# Antibody design against a bacterial ribosomal-protein-alanine N-acetyltransferase

The binder covers a patch of this enzyme where a lysine-rich helix lies beside strands and loops bearing aromatic and aliphatic side chains. It is an antibody Fv, with residues prefixed H: for the heavy chain and L: for the light, numbered sequentially along each. Unprefixed residues belong to the target. Every structure and outcome here reflects a computed view of the interface, and none is a laboratory measurement.

Target sequence: MGYKLDKDEIKNGYTTEAVKRGIDIIFNDFKLHRIEANIMPKNKPSLKVVEKLGFYNEGIAYKYLKINGKWEDHIHMVLLNDKV

Starting design: VH: QVQLTESGPGLVAPSQSLSITCTVSGFSLTDYNIHWVRQPPGKGLEWLVVILVGGNAKYNSALKSRLSISKDNSKSQVFLKMNSLQTDDTAMYYCARNASFDYWGQGTTLTVSS VL: DIELTQSPATLSVTPGDSVSLSCRASQSIYVLLHWYQQKSHESPRLLIKYADDLESGIPSRFSGSGSGTDFTLSINSVETEDFGMYFCQQDLRPPYTFGGGTKLEIK

At the outset, the light chain and CDR-H3 meet the helix around Lys44, Lys48 and Glu51. CDR-H1 and CDR-H2 cover Gly54 and Tyr56, while CDR-L1 reaches Pro41, Ile60 and Asp73. Each round is compared with the parent sequence, the best design up to that point.

## The helix and the Tyr56 strand

Round 1 pairs H:N98E with L:D53Y, which I'd call a heavy loser for predicted binding. In the parent, H:Asn98 rests against Glu51 and L:Asp53 forms a salt bridge with Lys48. The variant cannot be placed reliably, so its contacts are unknown. Putting an acid beside Glu51 and removing one from Lys48 could each be costly.

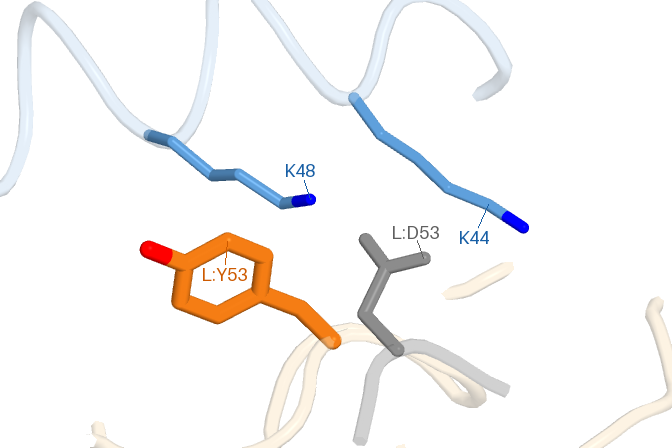
L:D53Y beside Lys44 and Lys48, with the old side chain gray, the new one orange and target residues blue. These views use one predicted model apiece and draw its polar contacts as dashes; the text counts only contacts that most of the models share.

Round 2 makes H:L52M and H:S100H, and modeling suggests that the binder loses affinity. H:Leu52 packs against Tyr56, and H:Ser100 hydrogen-bonds to Glu51 through both backbone and side chain. No dependable pose emerges after the edits. Histidine may be too large for the serine's place, though the more flexible methionine could also be responsible.

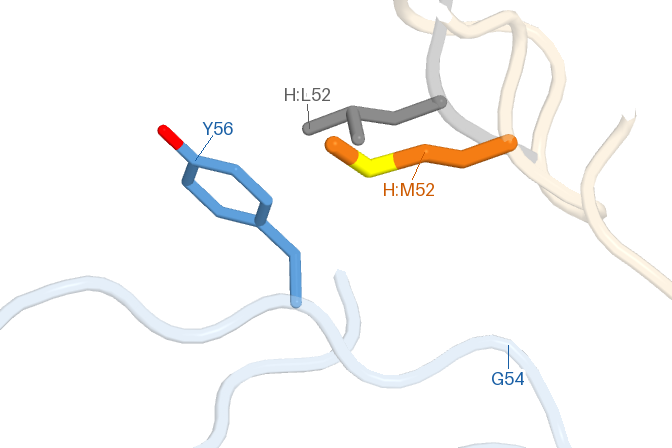
H:L52M near the target's Gly54 and Tyr56.

Carrying H:K58Y in round 3, the binder is predicted to attach less firmly. The lysine lies against Tyr56, and with tyrosine the binding pose becomes uncertain. A rigid ring may fit poorly where a flexible chain does, or the positive charge may matter.

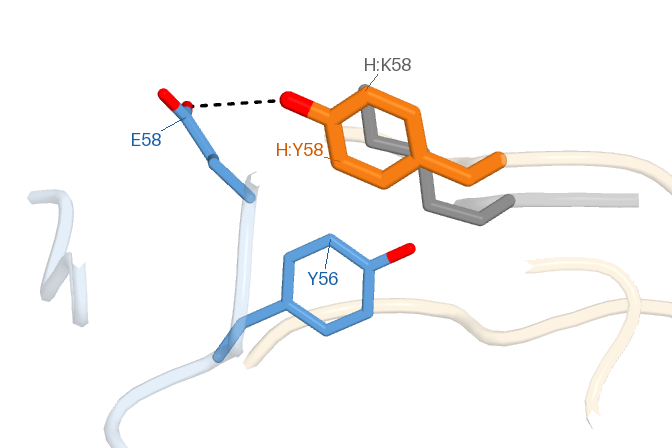
H:K58Y with Tyr56 and Glu58.

Round 4 tries H:A99K, which I'd call about neutral for predicted binding. Alanine only grazes Glu51, whereas lysine packs against Glu51 and Met77. It forms no salt bridge, and the added contact brings no clear benefit.

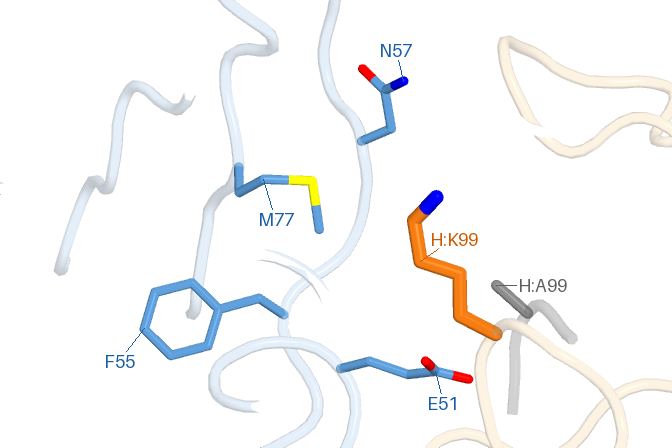
H:A99K among Glu51, Phe55, Asn57 and Met77.

With H:N56Y and H:A99I in round 5, modeling suggests that the binder retains its affinity. Glancing contacts become packing, tyrosine on Leu80 and isoleucine on Glu51. Elsewhere, H:Tyr32 settles against Lys52 while L:Asp53 stops packing on Lys48, so gains and losses may cancel. The starting design remains the parent.

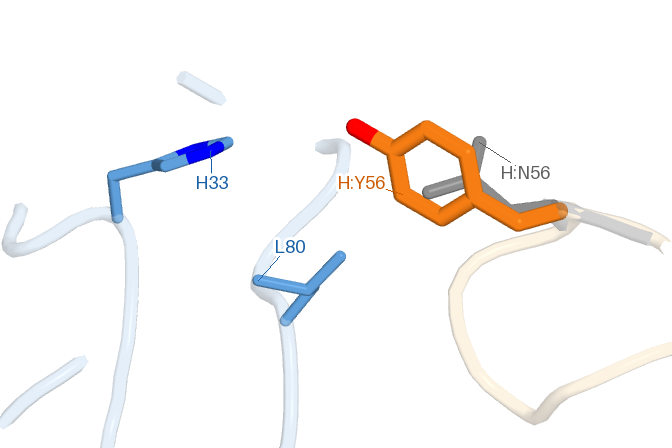
H:N56Y near His33 and Leu80.

## The Gly54 loop and the Tyr56 ring

Carrying H:N33H and H:V53E in round 6, the binder is expected to attach far less firmly. Both original residues pack on the target's Gly54, and H:Asn33 also hydrogen-bonds to its backbone. The variant has no trustworthy pose. Such a close approach to the main chain plausibly leaves little room for a ring or a charge, but the two effects cannot be separated.

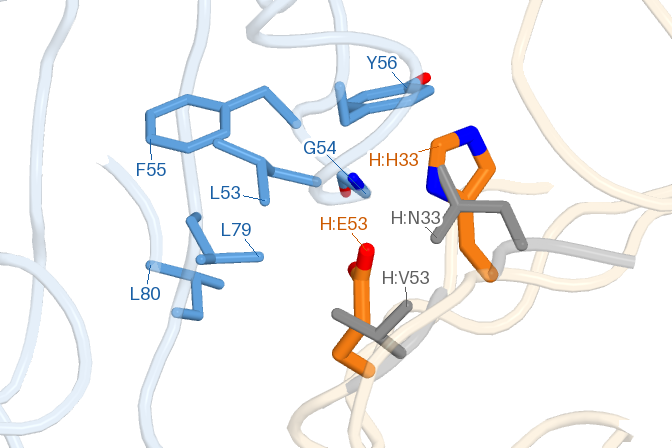
H:V53E and H:N33H beside the target's Leu53 to Tyr56, Leu79 and Leu80.

Round 7 introduces L:P94D, and I'd call it a winner for predicted binding. Proline hardly reaches Tyr56, while aspartate hydrogen-bonds to it, a natural pairing of carboxylate and phenol. H:Val50 also comes to pack on Tyr56, although L:Tyr50 loses its hydrogen bond to Glu51. Better engagement of Tyr56 probably explains the gain, and L:P94D enters the parent sequence.

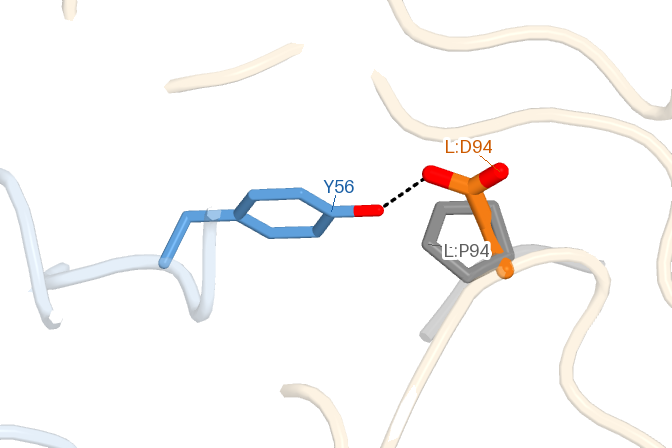
L:P94D next to Tyr56.

## From Ile75 to Lys20

Upon L:L32G in round 8, modeling suggests that affinity holds. The leucine's packing on Ile75 disappears, but L:Leu92 takes up contact there. Around Glu51, hydrogen bonds appear from L:Tyr50 and the H:Ala99 backbone, while a salt bridge from the framework residue L:Lys49 is lost. Neighbors seem to compensate, and the parent is unchanged.

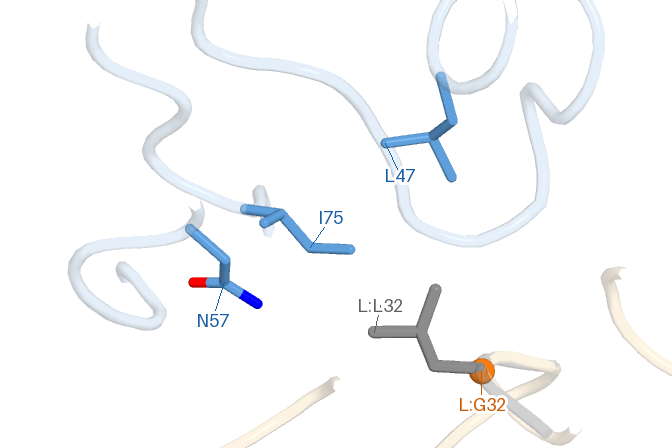
L:L32G with Leu47, Asn57 and Ile75.

Carrying H:D31R in round 9, the binder is predicted to attach about as firmly. Aspartate forms a salt bridge with Lys20. Arginine packs against that lysine despite their like charges, bridges to Asp24 and makes a backbone hydrogen bond with the target's Gly54. Either charge finds a partner here, which may explain the tie, and the aspartate stays.

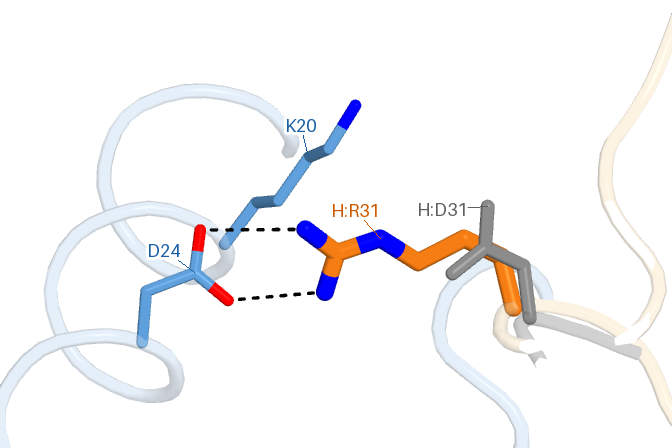
H:D31R with Lys20 and Asp24.

## The Pro41 patch, the Gly54 loop and the helix

Round 10 makes L:Y30D, which I'd call a loser for predicted binding. Tyrosine packs on Pro41, Ile60 and Asp73 and hydrogen-bonds to Asp73. Aspartate keeps only the Pro41 packing and brings a like charge near Asp73. A new backbone hydrogen bond between L:Asp91 and Asn57 evidently does not make up the difference.

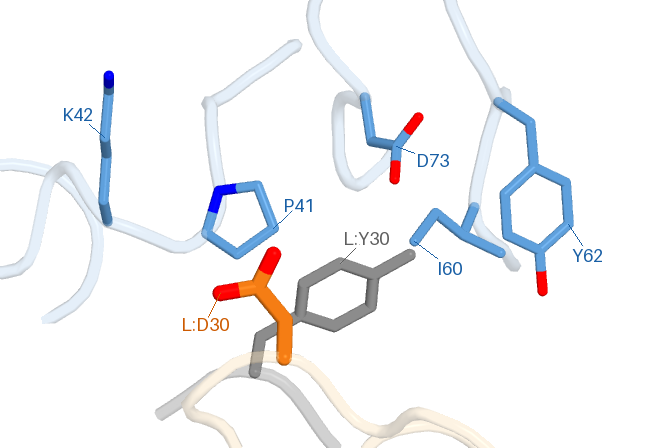
L:Y30D among Pro41, Lys42, Ile60, Tyr62 and Asp73.

With L:Y30V and L:K49Q in round 11, modeling suggests a large loss of affinity. Valine keeps Pro41 and Ile60 but misses Asp73, and glutamine gives up the lysine's salt bridge with Glu51. The H:Val50 packing on Tyr56 and the L:Leu92 backbone bond to Asn57 also go, although L:Tyr50 regains its bond to Glu51. Since both edits remove a polar interaction, neither can take the blame alone.

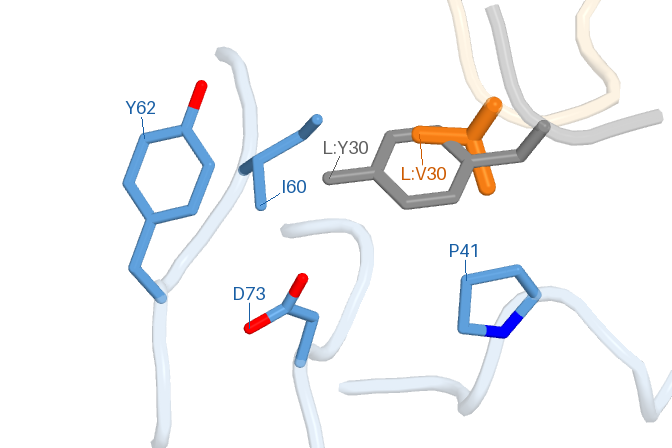
L:Y30V with Pro41, Ile60, Tyr62 and Asp73.

Carrying H:V53Y and L:Y96L in round 12, the binder is expected to attach much less firmly. The heavy-chain tyrosine packs on the target's Gly54 and Leu79, which valine only brushes in this parent. Meanwhile, leucine nearly loses the contact that L:Tyr96 makes with Tyr56. Hydrogen bonds appear at Glu51 and Asn57, so the contacts explain the drop only partly; lost aromatic packing and crowding at the loop are both candidates.

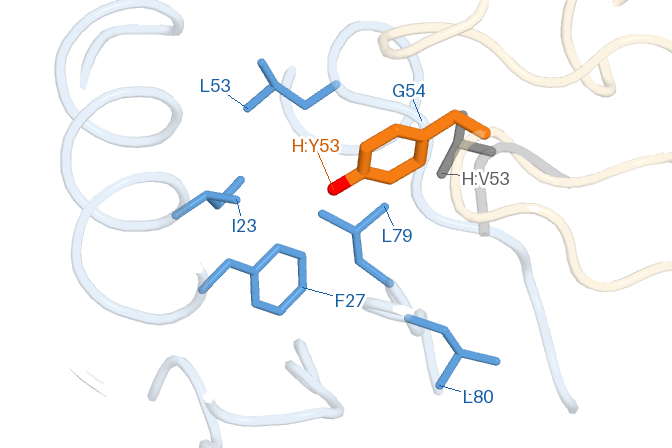
H:V53Y among the target's Ile23, Phe27, Leu53, Gly54, Leu79 and Leu80.

Round 13 tests L:Y30I, and I'd call it a loser for modeled binding. Isoleucine covers Pro41 and Ile60 but makes no contact with Asp73. Nearby, L:Val31 shifts from Lys44 to Pro41, and L:Tyr50 and L:Asp53 stop packing on Lys48. As no new charge is involved, the result suggests that tyrosine's reach and hydroxyl matter beyond simple hydrophobicity.

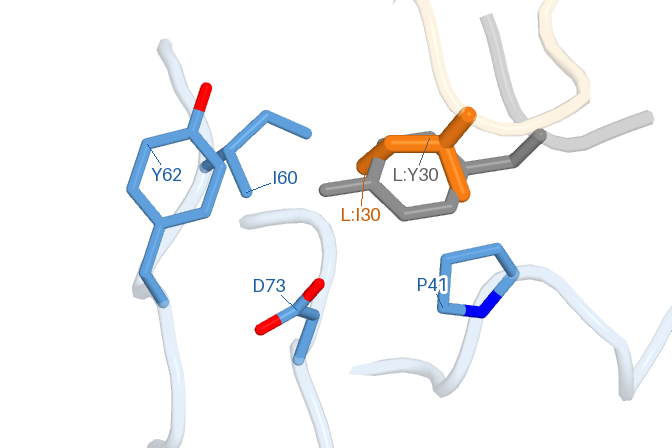
L:Y30I with Pro41, Ile60, Tyr62 and Asp73.

Upon L:Y50K and L:D52Q in round 14, modeling suggests that affinity falls. Lysine keeps the tyrosine's contacts with Lys44 and Leu47 and forms a salt bridge with Glu51, but no longer packs on Lys48. Glutamine drops the salt bridge to Lys44, which L:Asp53 picks up. H:Asn98 and H:Ser100 both lose their hold on Glu51, so the new charge pair may come at the expense of CDR-H3.

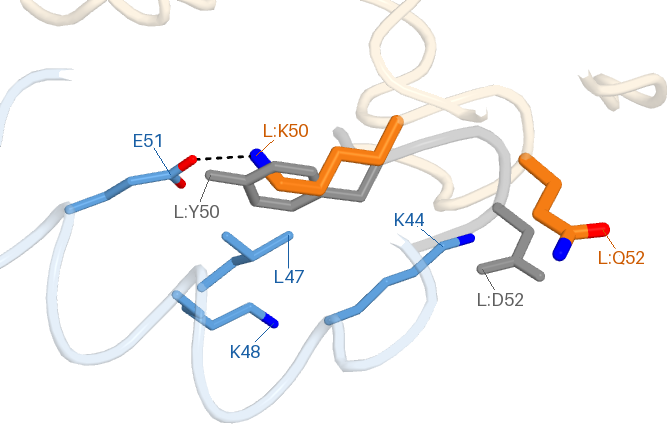
L:Y50K and L:D52Q along Lys44, Leu47, Lys48 and Glu51.

Carrying H:S100K and L:Y30R in round 15, the binder is predicted to attach far less firmly. The serine's hydrogen bonds to Glu51 and the tyrosine's contacts with Pro41, Ile60 and Asp73 are all at stake, and no reliable pose is found. Each new charge is opposite to that of a nearby acid, so shape may matter more than charge at one or both sites. The parent still differs from the start only by L:P94D.

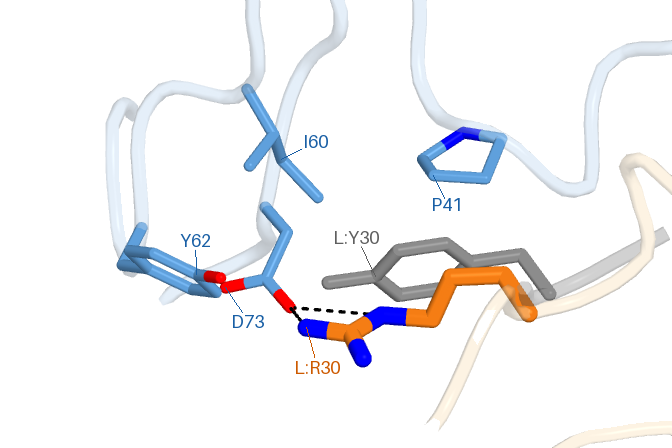
L:Y30R near Pro41, Ile60, Tyr62 and Asp73.

## The Leu80 edge and the helix lysines

Round 16 makes H:G54A, which I'd call a winner for predicted binding. The binder's glycine only skims Leu80 and Asp82, whereas alanine packs on Leu80. The methyl group probably fills a small hydrophobic gap and may also stiffen CDR-H2. The edit is carried forward.

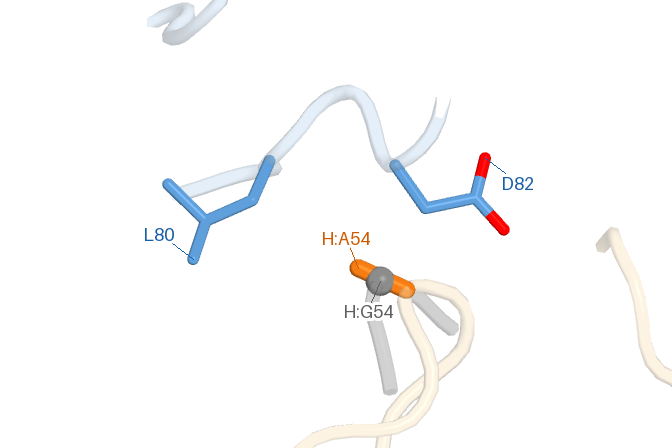
H:G54A beside Leu80 and Asp82.

With H:Y32K and L:D52S in round 17, modeling suggests that the binder gains affinity. Tyrosine packing on Lys52 gives way to a lysine hydrogen bond with that residue's backbone, plausibly a good match near the helix's C-terminal end. Serine replaces the salt bridge to Lys44 with a hydrogen bond, and L:Asp53 now bridges to Lys44 as well as Lys48. L:Tyr50 recovers its bond to Glu51, while H:Asp31 loses a backbone bond to the target's Gly54. Both edits join the parent, with their separate contributions unknown.

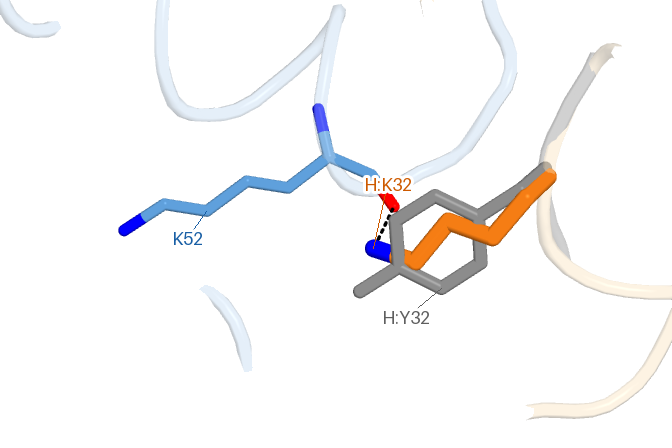
H:Y32K next to Lys52.

Carrying H:V53T in round 18, the binder is expected to attach with about equal firmness. Threonine is similar in shape to valine and likewise only brushes the target's Gly54 and Leu79. It also grazes Asp82, on which H:Ala54 now packs, but its hydroxyl makes no hydrogen bond to the target. Valine stays.

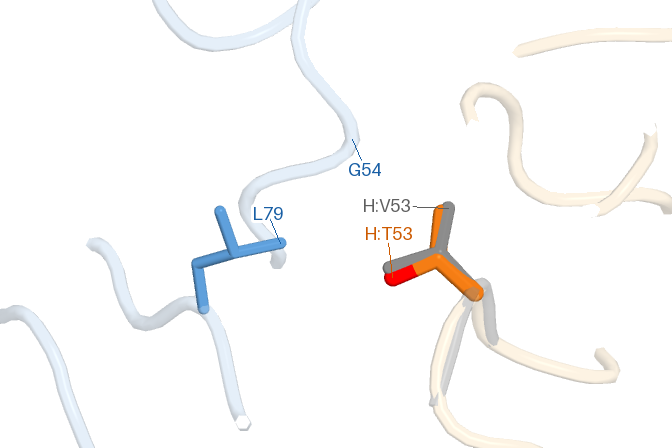
H:V53T near the target's Gly54 and Leu79.

## What the target wants

The best design is the one from round 17, carrying H:Y32K, H:G54A, L:D52S and L:P94D. Its interface is modeled with confidence, and its predicted binding is far better than that of the start.

Final design: VH: QVQLTESGPGLVAPSQSLSITCTVSGFSLTDKNIHWVRQPPGKGLEWLVVILVAGNAKYNSALKSRLSISKDNSKSQVFLKMNSLQTDDTAMYYCARNASFDYWGQGTTLTVSS VL: DIELTQSPATLSVTPGDSVSLSCRASQSIYVLLHWYQQKSHESPRLLIKYASDLESGIPSRFSGSGSGTDFTLSINSVETEDFGMYFCQQDLRDPYTFGGGTKLEIK

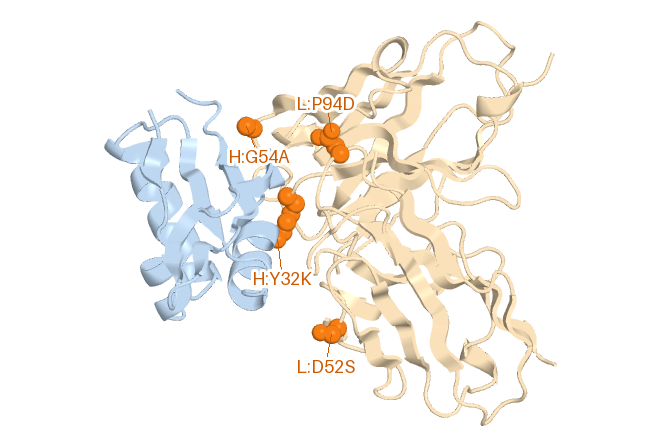
The final complex, with the target pale blue, the binder pale orange and side chains that differ from the start as orange spheres.

The predictions favor tyrosine at L:30, spanning Pro41 and Ile60 and hydrogen-bonding to Asp73. They also favor a well-enclosed Tyr56, with H:Val50, H:Leu52, H:Lys58 and L:Tyr96 packing against it and L:Asp94 supplying a hydrogen bond. Leu80 rewards a methyl group at H:54.

On the helix, the favored arrangement surrounds Glu51 with the small polar H:Asn98 and H:Ser100, together with L:Lys49 and L:Tyr50. An acid at L:53 serves Lys44 and Lys48, alongside the paired choices of serine at L:52 and lysine at H:32. H:Asn33 holds the backbone of the target's Gly54. Much of the support for these residues comes from double edits, so it is less certain position by position.

The predictions argue against shorter side chains at L:30 and tyrosine at H:58. More tentatively, they disfavor bulk at H:33 and H:100, an acid at H:98, and anything large or charged at H:53. H:31, H:56, H:99 and L:32 tolerate the edits tried but gain nothing from them, so an added contact or an opposite charge alone is no guarantee of better predicted binding.